The site on this O-methyltransferase domain-containing protein from Rotaria sordida posed a mixed chemical problem. A binder had to satisfy the backbone hydrogen-bonding groups along a strand edge, cover hydrophobic side chains on the neighbouring helices, and accommodate the charged residues among them.

Target sequence: MSSFKRRTINELCDHVDFSSYSTLLDIGDSLGDLSQTIVKRYPHINALSLDLPEVTCYALSLTIDHSNVQYVAGDFFDEKWPNEIIEKISMIDLVPLKYIIHDWPYNRRKFLIEKVYKLLISV

Starting minibinder, 87 residues: QSNLEKLVDFLPKFEGFAFLAFNKENKVLIAIIYDKKEKEFEVFLGEAGVVKTFKYEKKEEVKEFVKKLQKELKSKKKGKDLFPFAV

Computed backbone of the complex, before any changes:
Amino acid sequence: MSSFKRRTINELCDHVDFSSYSTLLDIGDSLGDLSQTIVKRYPHINALSLDLPEVTCYALSLTIDHSNVQYVAGDFFDEKWPNEIIEKISMIDLVPLKYIIHDWPYNRRKFLIEKVYKLLISV
Amino acid sequence: QSNLEKLVDFLPKFEGFAFLAFNKENKVLIAIIYDKKEKEFEVFLGEAGVVKTFKYEKKEEVKEFVKKLQKELKSKKKGKDLFPFAV
């Protein structure tokens, strides 16, 4: 995470009002900077920050704040969703999708969006 | 402007950001991505179990898409929409 990316997240939150959302599924946000910024500004929001196990392990080792951000280890291209996500499907009302994107082609972007859609409609 | 419309203004500033919003009542999803290389918006609409894609060069076209979609959604209660209203 670069300081440029954090400045961009703060600019986003300055322009967009997230107050009406309740549960965020934040996919591929590495250390969870978007989730942490949003829940700090909106304490009523809970976030599930999903990334690969090695990434979430590192994020947990750095986090001194036991905020409303739950770090969830998983591979978002796996067929199965982590149980922590499944348990909260019915609450999720916003899914930021950061960097689908180390030059992912269109078909990869569509695949992830379709997978998330199928998850959200399963309940 | 709705939160989704405000996000559309933001997306060209940051390559690779996408947001996905879901309306539970209608089981409708919208995801919007700006492709800086192709200089176009990709709009993904999930409805009736299928995801369709639309491509627009101008943010005004995407904002109009969002407005029409919100108008057509059956839930009029605030906070239950893909695009909860900014207050």

Every structure and outcome described here came from computation, and none from measurement. In the starting model, the binder's first strand paired with target V95 and L97, its first helix lay against the target helix bearing E11 and L12, and its remaining strands covered the target helix running from Y106 to I121. Each step mutated the best design so far, the incumbent, and was compared with it.

Step 1 combined three mutations: D to E at position 35, E to V at position 47 and A to G at position 48. Binder D35, in the second strand, had formed a salt bridge with target R109, while positions 47 and 48, where the third strand entered a loop, had hydrogen-bonded to target Y117 through their backbones. The design ranked better and became the incumbent, carrying all three forward. E35 only grazed R109, the Y117 bonds persisted, and binder F22 gained a backbone hydrogen bond with target D93. Glycine may have eased the turn, but no mutation could be credited individually.

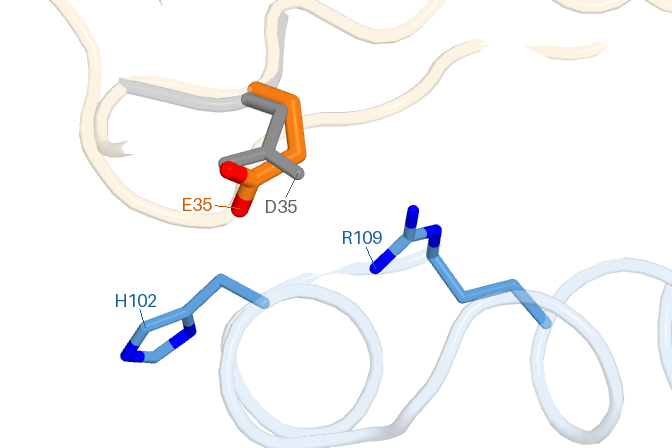
D to E at position 35 near target H102 and R109, with the old side chain gray, the new one orange and target residues blue. Dashes in these pictures mark polar contacts in a single prediction; some don't hold up in repeat predictions, and the text doesn't count them.

Step 2 changed G to L at position 16, a loop residue that had lightly touched target L97, K98, Y99 and H102. The ranking was about the same, so glycine stayed. Leucine merely brushed K98, apparently finding no pocket for its bulk.

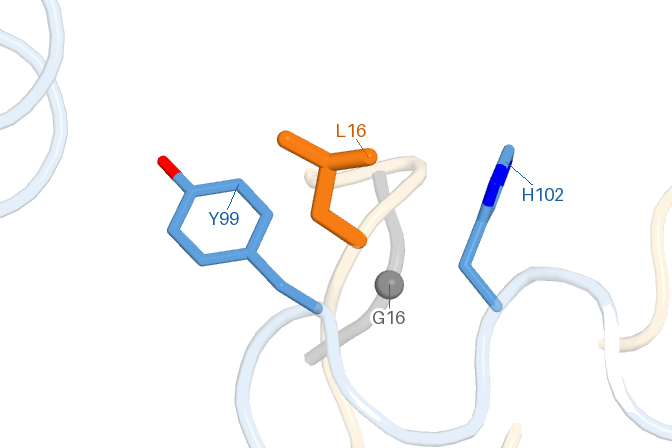
G to L at position 16, with target Y99 and H102.

Step 3 changed E to S at position 35, where glutamate had made only glancing contact with target R109. This ranked level with the incumbent and was not kept. Serine had no steady target contact, suggesting that the incumbent depended little on this acid.

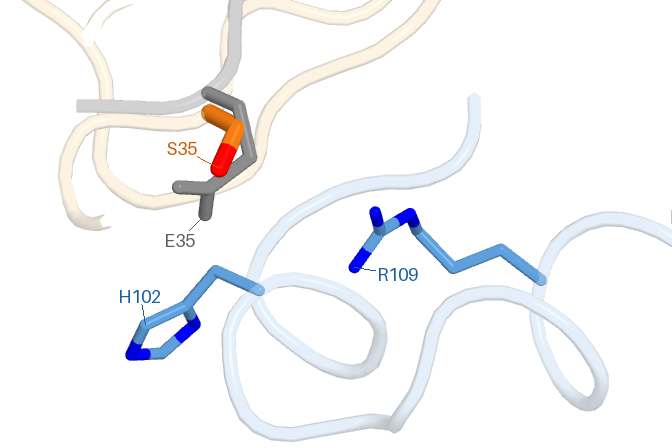
E to S at position 35, with target H102 and R109.

In step 4, the mutation was F to Y at position 14, a loop residue resting on target T8 and L12. The ranking hardly moved. Tyrosine kept T8 and hydrogen-bonded to target E11 but left L12, so a polar gain may have offset a hydrophobic loss.

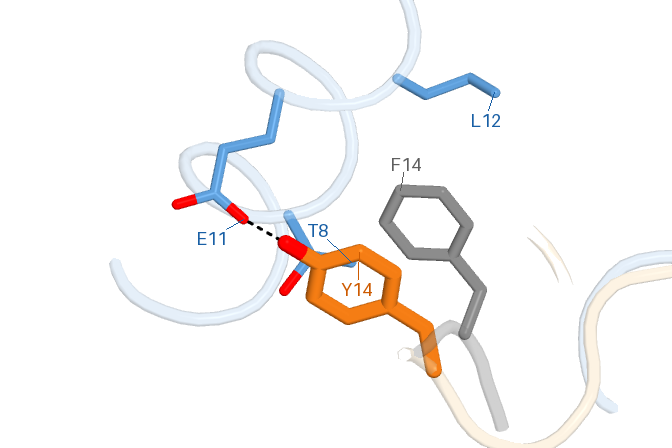
F to Y at position 14, with target T8, E11 and L12.

Step 5 changed F to Y at position 44, in the third strand, whose ring had lain against target Y106, K110 and I113. The two designs ranked alike. Tyrosine covered the same residues, and its hydroxyl found no target partner to justify the change.

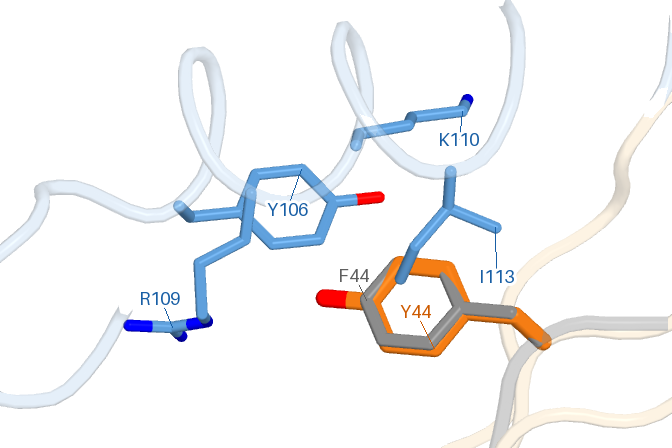
F to Y at position 44, with target Y106, R109, K110 and I113.

Step 6 brought together A to Y at position 18, F to W at position 22 and K to R at position 24. In the first strand, binder A18 and F22 had paired with the backbones of target L97 and D93, and F22 had also covered target Y117, L120 and I121. Binder K24, in the following loop, had bonded to the backbone of target M91. The combination ranked worse. Y18 reached target I101 and R24 added hydrogen bonds, but W22 lost the D93 pairing and binder K27 lost contacts with target I121 and V123. The extra bulk may have displaced this end of the sheet, though the responsible mutation was not isolated.

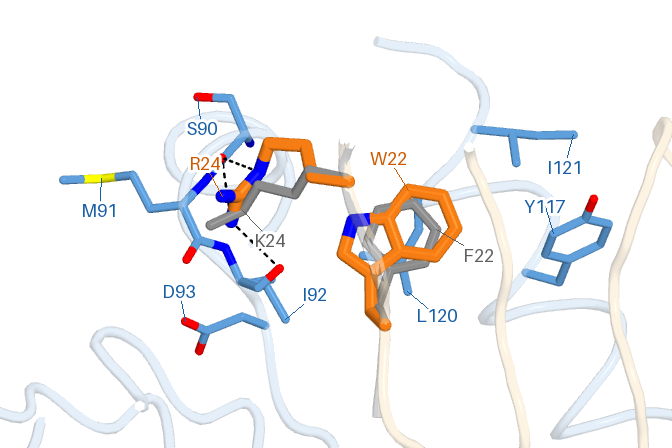
F to W at position 22 and K to R at position 24, with target M91, D93, Y117, L120 and I121.

Step 7 changed F to Y at position 17, a first-strand residue in contact with target L34 and K98. It ranked much as the incumbent did. Tyrosine retained both contacts and hydrogen-bonded to target D29, a bond that perhaps did little more than replace one to water.

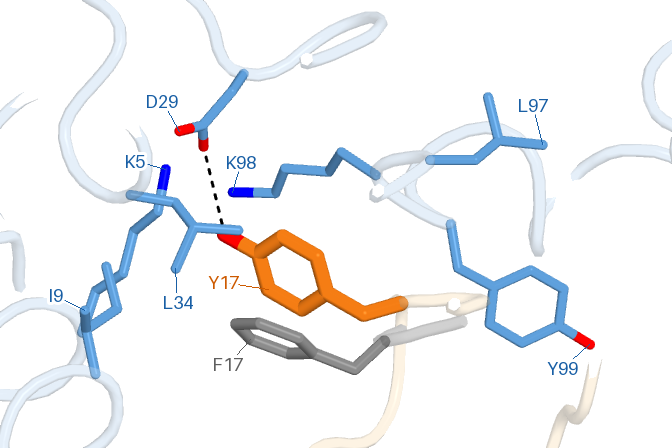
F to Y at position 17, with target D29, L34 and K98.

Step 8 changed V to F at position 47, which had engaged target Y117 through its backbone. The ranking was essentially unchanged. Phenylalanine preserved that bond and added no packing. Since glutamate had made the same bond, the side chain seemed secondary to this contact.

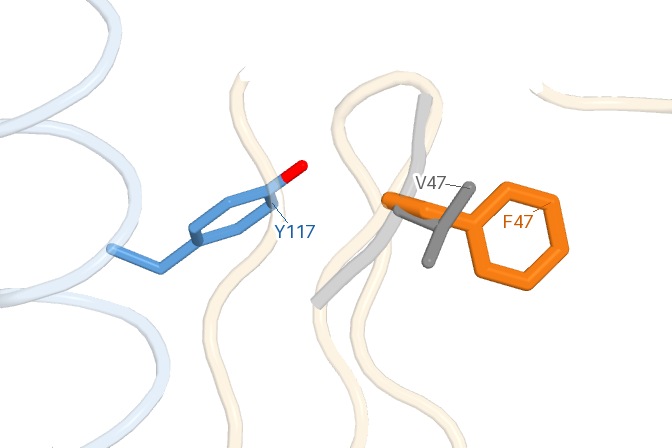
V to F at position 47, with target Y117.

The mutation in step 9 was F to K at position 10, in the first helix, where the ring had lain across target E11, L12 and H15. This design ranked worse. Lysine kept only H15 and formed no salt bridge with E11. A flexible, charged chain was probably a poor substitute for a broad nonpolar surface over L12.

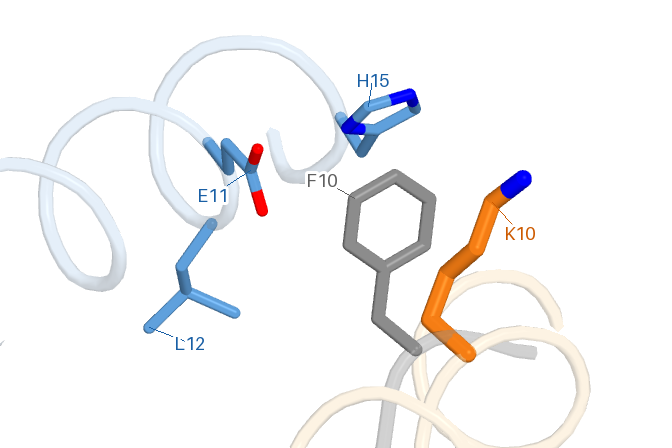
F to K at position 10, with target E11, L12 and H15.

Step 10 changed V to R at position 51, in the fourth strand, where valine had nestled against target E114 and Y117. The result ranked far worse. Arginine touched both without forming a salt bridge to E114, and binder F22 and K27 lost their contacts with Y117. The long, charged side chain likely disturbed the fit around that tyrosine.

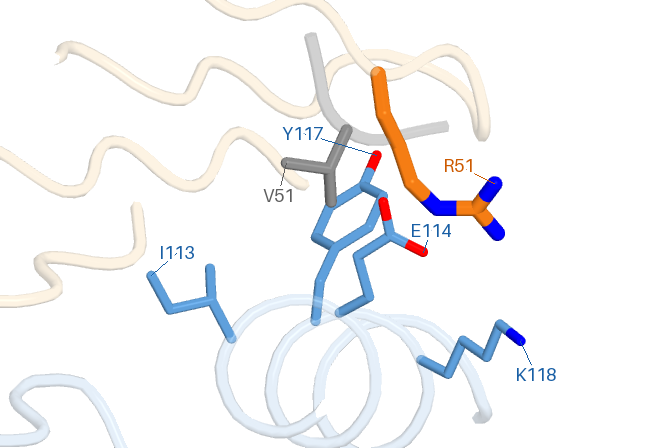
V to R at position 51, with target I113, E114, Y117 and K118.

Step 11 changed F to M at position 14, again replacing the ring that sat on target T8 and L12. No clear difference in ranking emerged. Methionine reached both residues, suggesting that this patch did not require an aromatic partner.

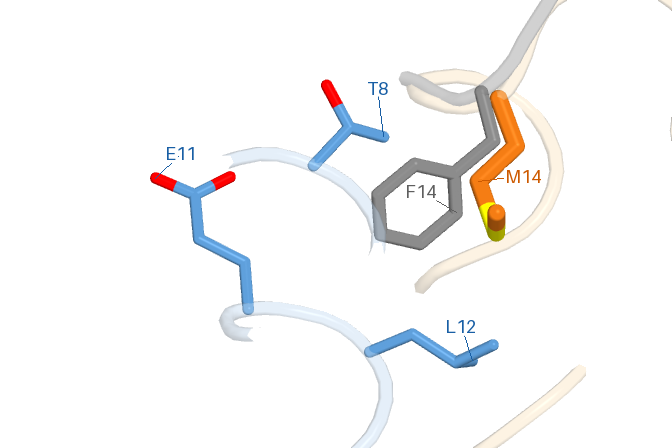
F to M at position 14, with target T8, E11 and L12.

Step 12 changed K to Q at position 27, in the second strand. The lysine had leaned on target I121 and bonded to the backbones of I121 and V123, while its own backbone bonded to target Y117. The mutant ranked on a par with the incumbent. Glutamine kept everything except the V123 bond, so neither that bond nor the charge appeared essential.

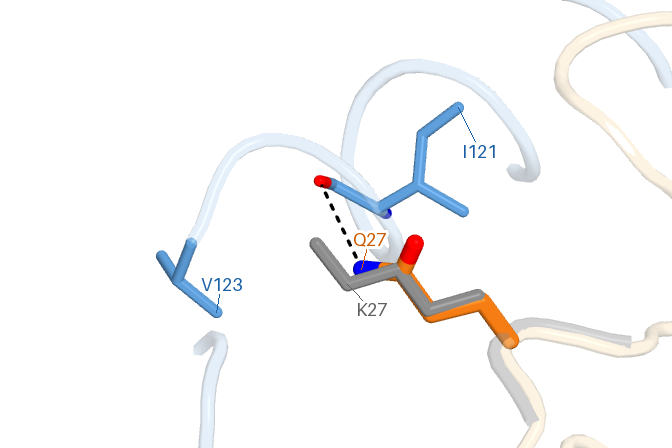
K to Q at position 27, with target I121 and V123.

Step 13 changed A to K at position 31, a second-strand residue facing target I113. It ranked worse than the incumbent. Lysine contacted target L97 as well as I113, while the distant binder N3 lost its hold on target V16 and D17. Placing a long, charged chain between hydrophobic residues probably carried a desolvation cost and shifted the binder.

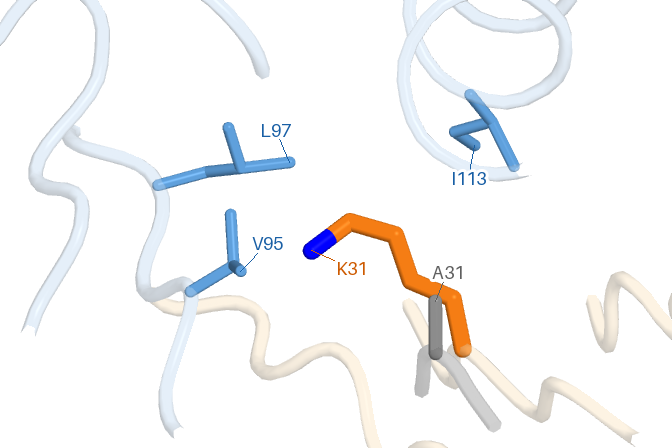
A to K at position 31, with target V95, L97 and I113.

Step 14 combined F to I at position 10, G to S at position 46 and G to A at position 49. Binder F10 had covered target E11, L12 and H15, and both glycines, in the third strand and the next loop, had made backbone hydrogen bonds to target Y117. Together the mutations ranked far worse. I10 lost E11, S46 touched Y117 without the bond, and A49 had no steady contact. Side chains may have spoiled a turn that relied on glycine, although the loss of the ring could also have contributed.

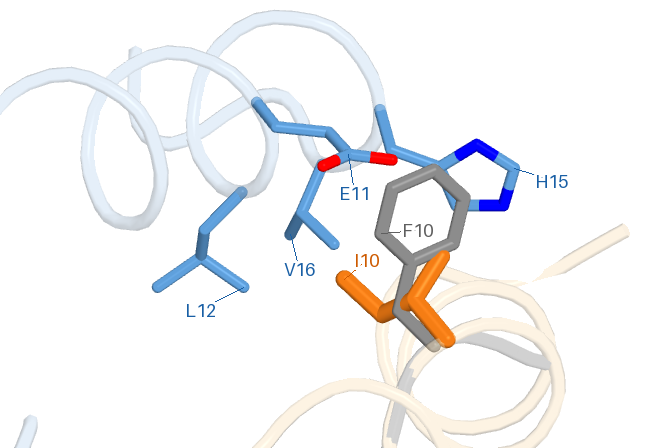
F to I at position 10, with target E11, L12, H15 and V16.

Step 15 made the mutations N to H at position 3, G to L at position 49 and T to A at position 53. Binder N3, in the first helix, had touched target V16 and bonded to the backbone of D17. Binder G49 had bonded to target Y117, and T53, in the fourth strand, to target Y106. The set ranked worse. H3 moved to target Y21, L49 and A53 scarcely reached their former partners, and binder G46 also lost its Y117 bond. Any of these disruptions could have accounted for the decline.

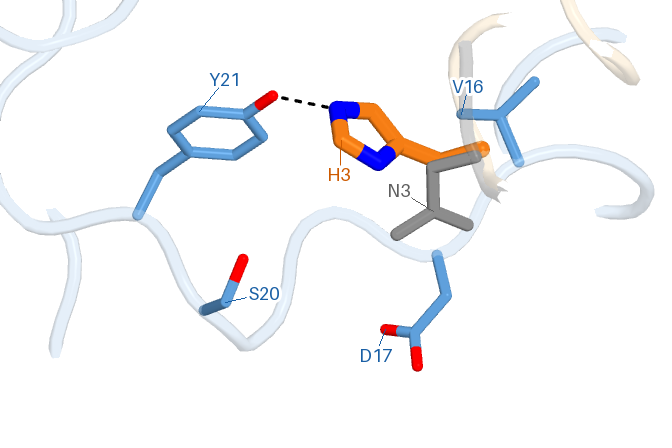
N to H at position 3, with target V16, D17, S20 and Y21.

Step 16 changed E to R at position 42, in the third strand, where glutamate had touched target Y106 and formed a salt bridge with target R109. The charge reversal ranked far worse. Arginine kept the Y106 contact but lost the bridge, and probably repelled R109. Binder E35 picked up a salt bridge to R109, which evidently did not compensate.

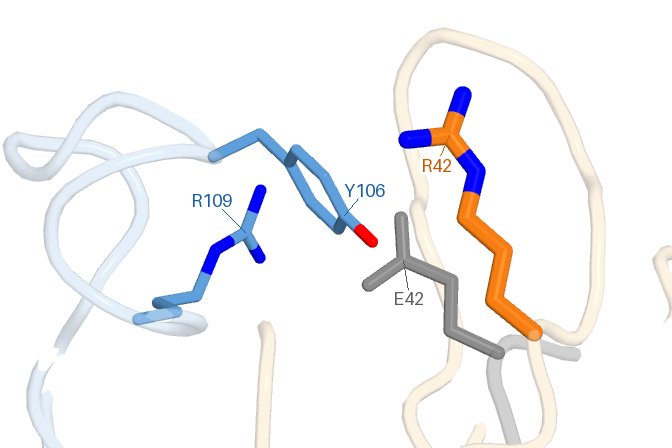
E to R at position 42, with target Y106 and R109.

Step 17 changed A to F at position 21, a first-strand residue that had only just reached target Y21 and D93. This ranked better, and the mutation was carried forward in a new incumbent. The ring settled against target Y21 and L94, although binder A31 lost contact with target I113. Phenylalanine probably covered hydrophobic surface that alanine had been too short to bury.

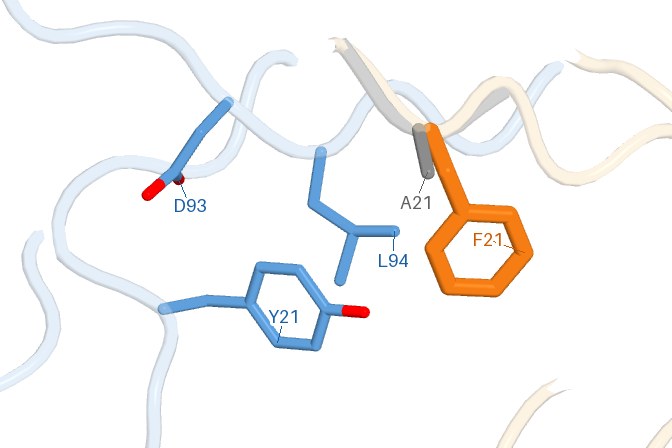
A to F at position 21, with target Y21, D93 and L94.

Step 18 combined F to L at position 14, F to I at position 17 and F to W at position 19. Binder F14 had touched target T8, I9 and L12; F17, target L34, P96 and K98; and F19, also in the first strand, target L12, F18, L34 and P96. The ranking stayed about even, and none was kept. L14 retained only L12 and I17 lost L34, whereas W19 extended to target L94. Gains and losses may have cancelled.

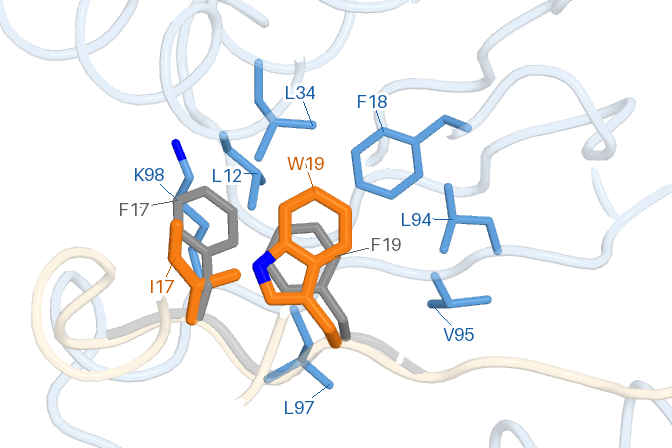
F to W at position 19 and F to I at position 17, with target L12, F18, L34, L94 and K98.

Step 19 changed I to E at position 33, a second-strand residue lying against target Y99. The design ranked no better or worse to speak of, and isoleucine stayed. Glutamate kept that contact and added a hydrogen bond to Y99 and a salt bridge with target R109. The cost of desolvating the acid may have absorbed the benefit.

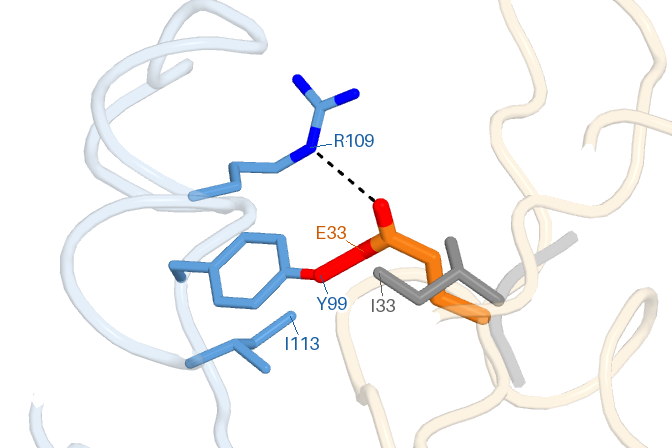
I to E at position 33, with target Y99, R109 and I113.

The best design overall was the incumbent from step 17. It differed from the start by E35, V47, G48 and F21, ranked better than it, and had a confidently predicted interface.

Final sequence: QSNLEKLVDFLPKFEGFAFLFFNKENKVLIAIIYEKKEKEFEVFLGVGGVVKTFKYEKKEEVKEFVKKLQKELKSKKKGKDLFPFAV

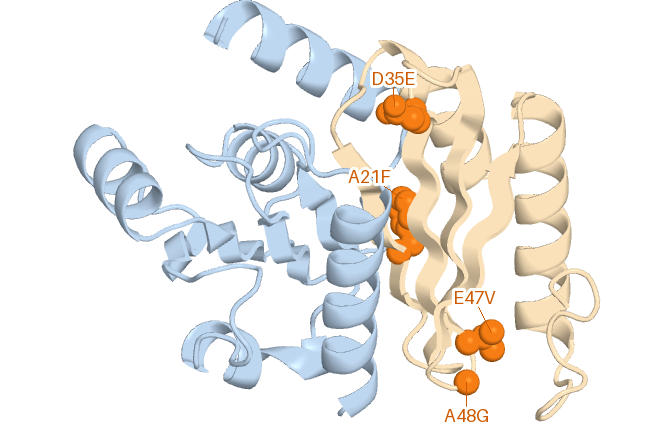
The final complex, with the target pale blue, the binder pale orange and side chains that differ from the start as orange spheres.

For this target, the predictions favored a binder strand paired with target D93, V95 and L97 and lined with hydrophobic side chains. Binder F19 and L20 supplied much of that packing, F22 covered target Y117, L120 and I121, and phenylalanine at position 21 outranked alanine beside target Y21 and L94. On the helices, the preferred arrangement had a ring at binder position 10 over target L12, a ring at 44 over target Y106 and I113, and an acid at 42 facing target R109. Small nonpolar residues suited binder positions 31 and 51. Glycines at 46 and 49 looked worth preserving for their backbone bonds to target Y117, though they were only mutated in combinations.

Binder positions 14, 16, 17, 27, 33, 35 and 47 tolerated the substitutions tried, and added hydrogen bonds at 14, 17 and 33 brought no predicted advantage. The predictions argued most clearly against long, positively charged side chains at binder positions 10, 31, 42 and 51, where they would lie on hydrophobic surface, crowd target Y117 or confront target R109.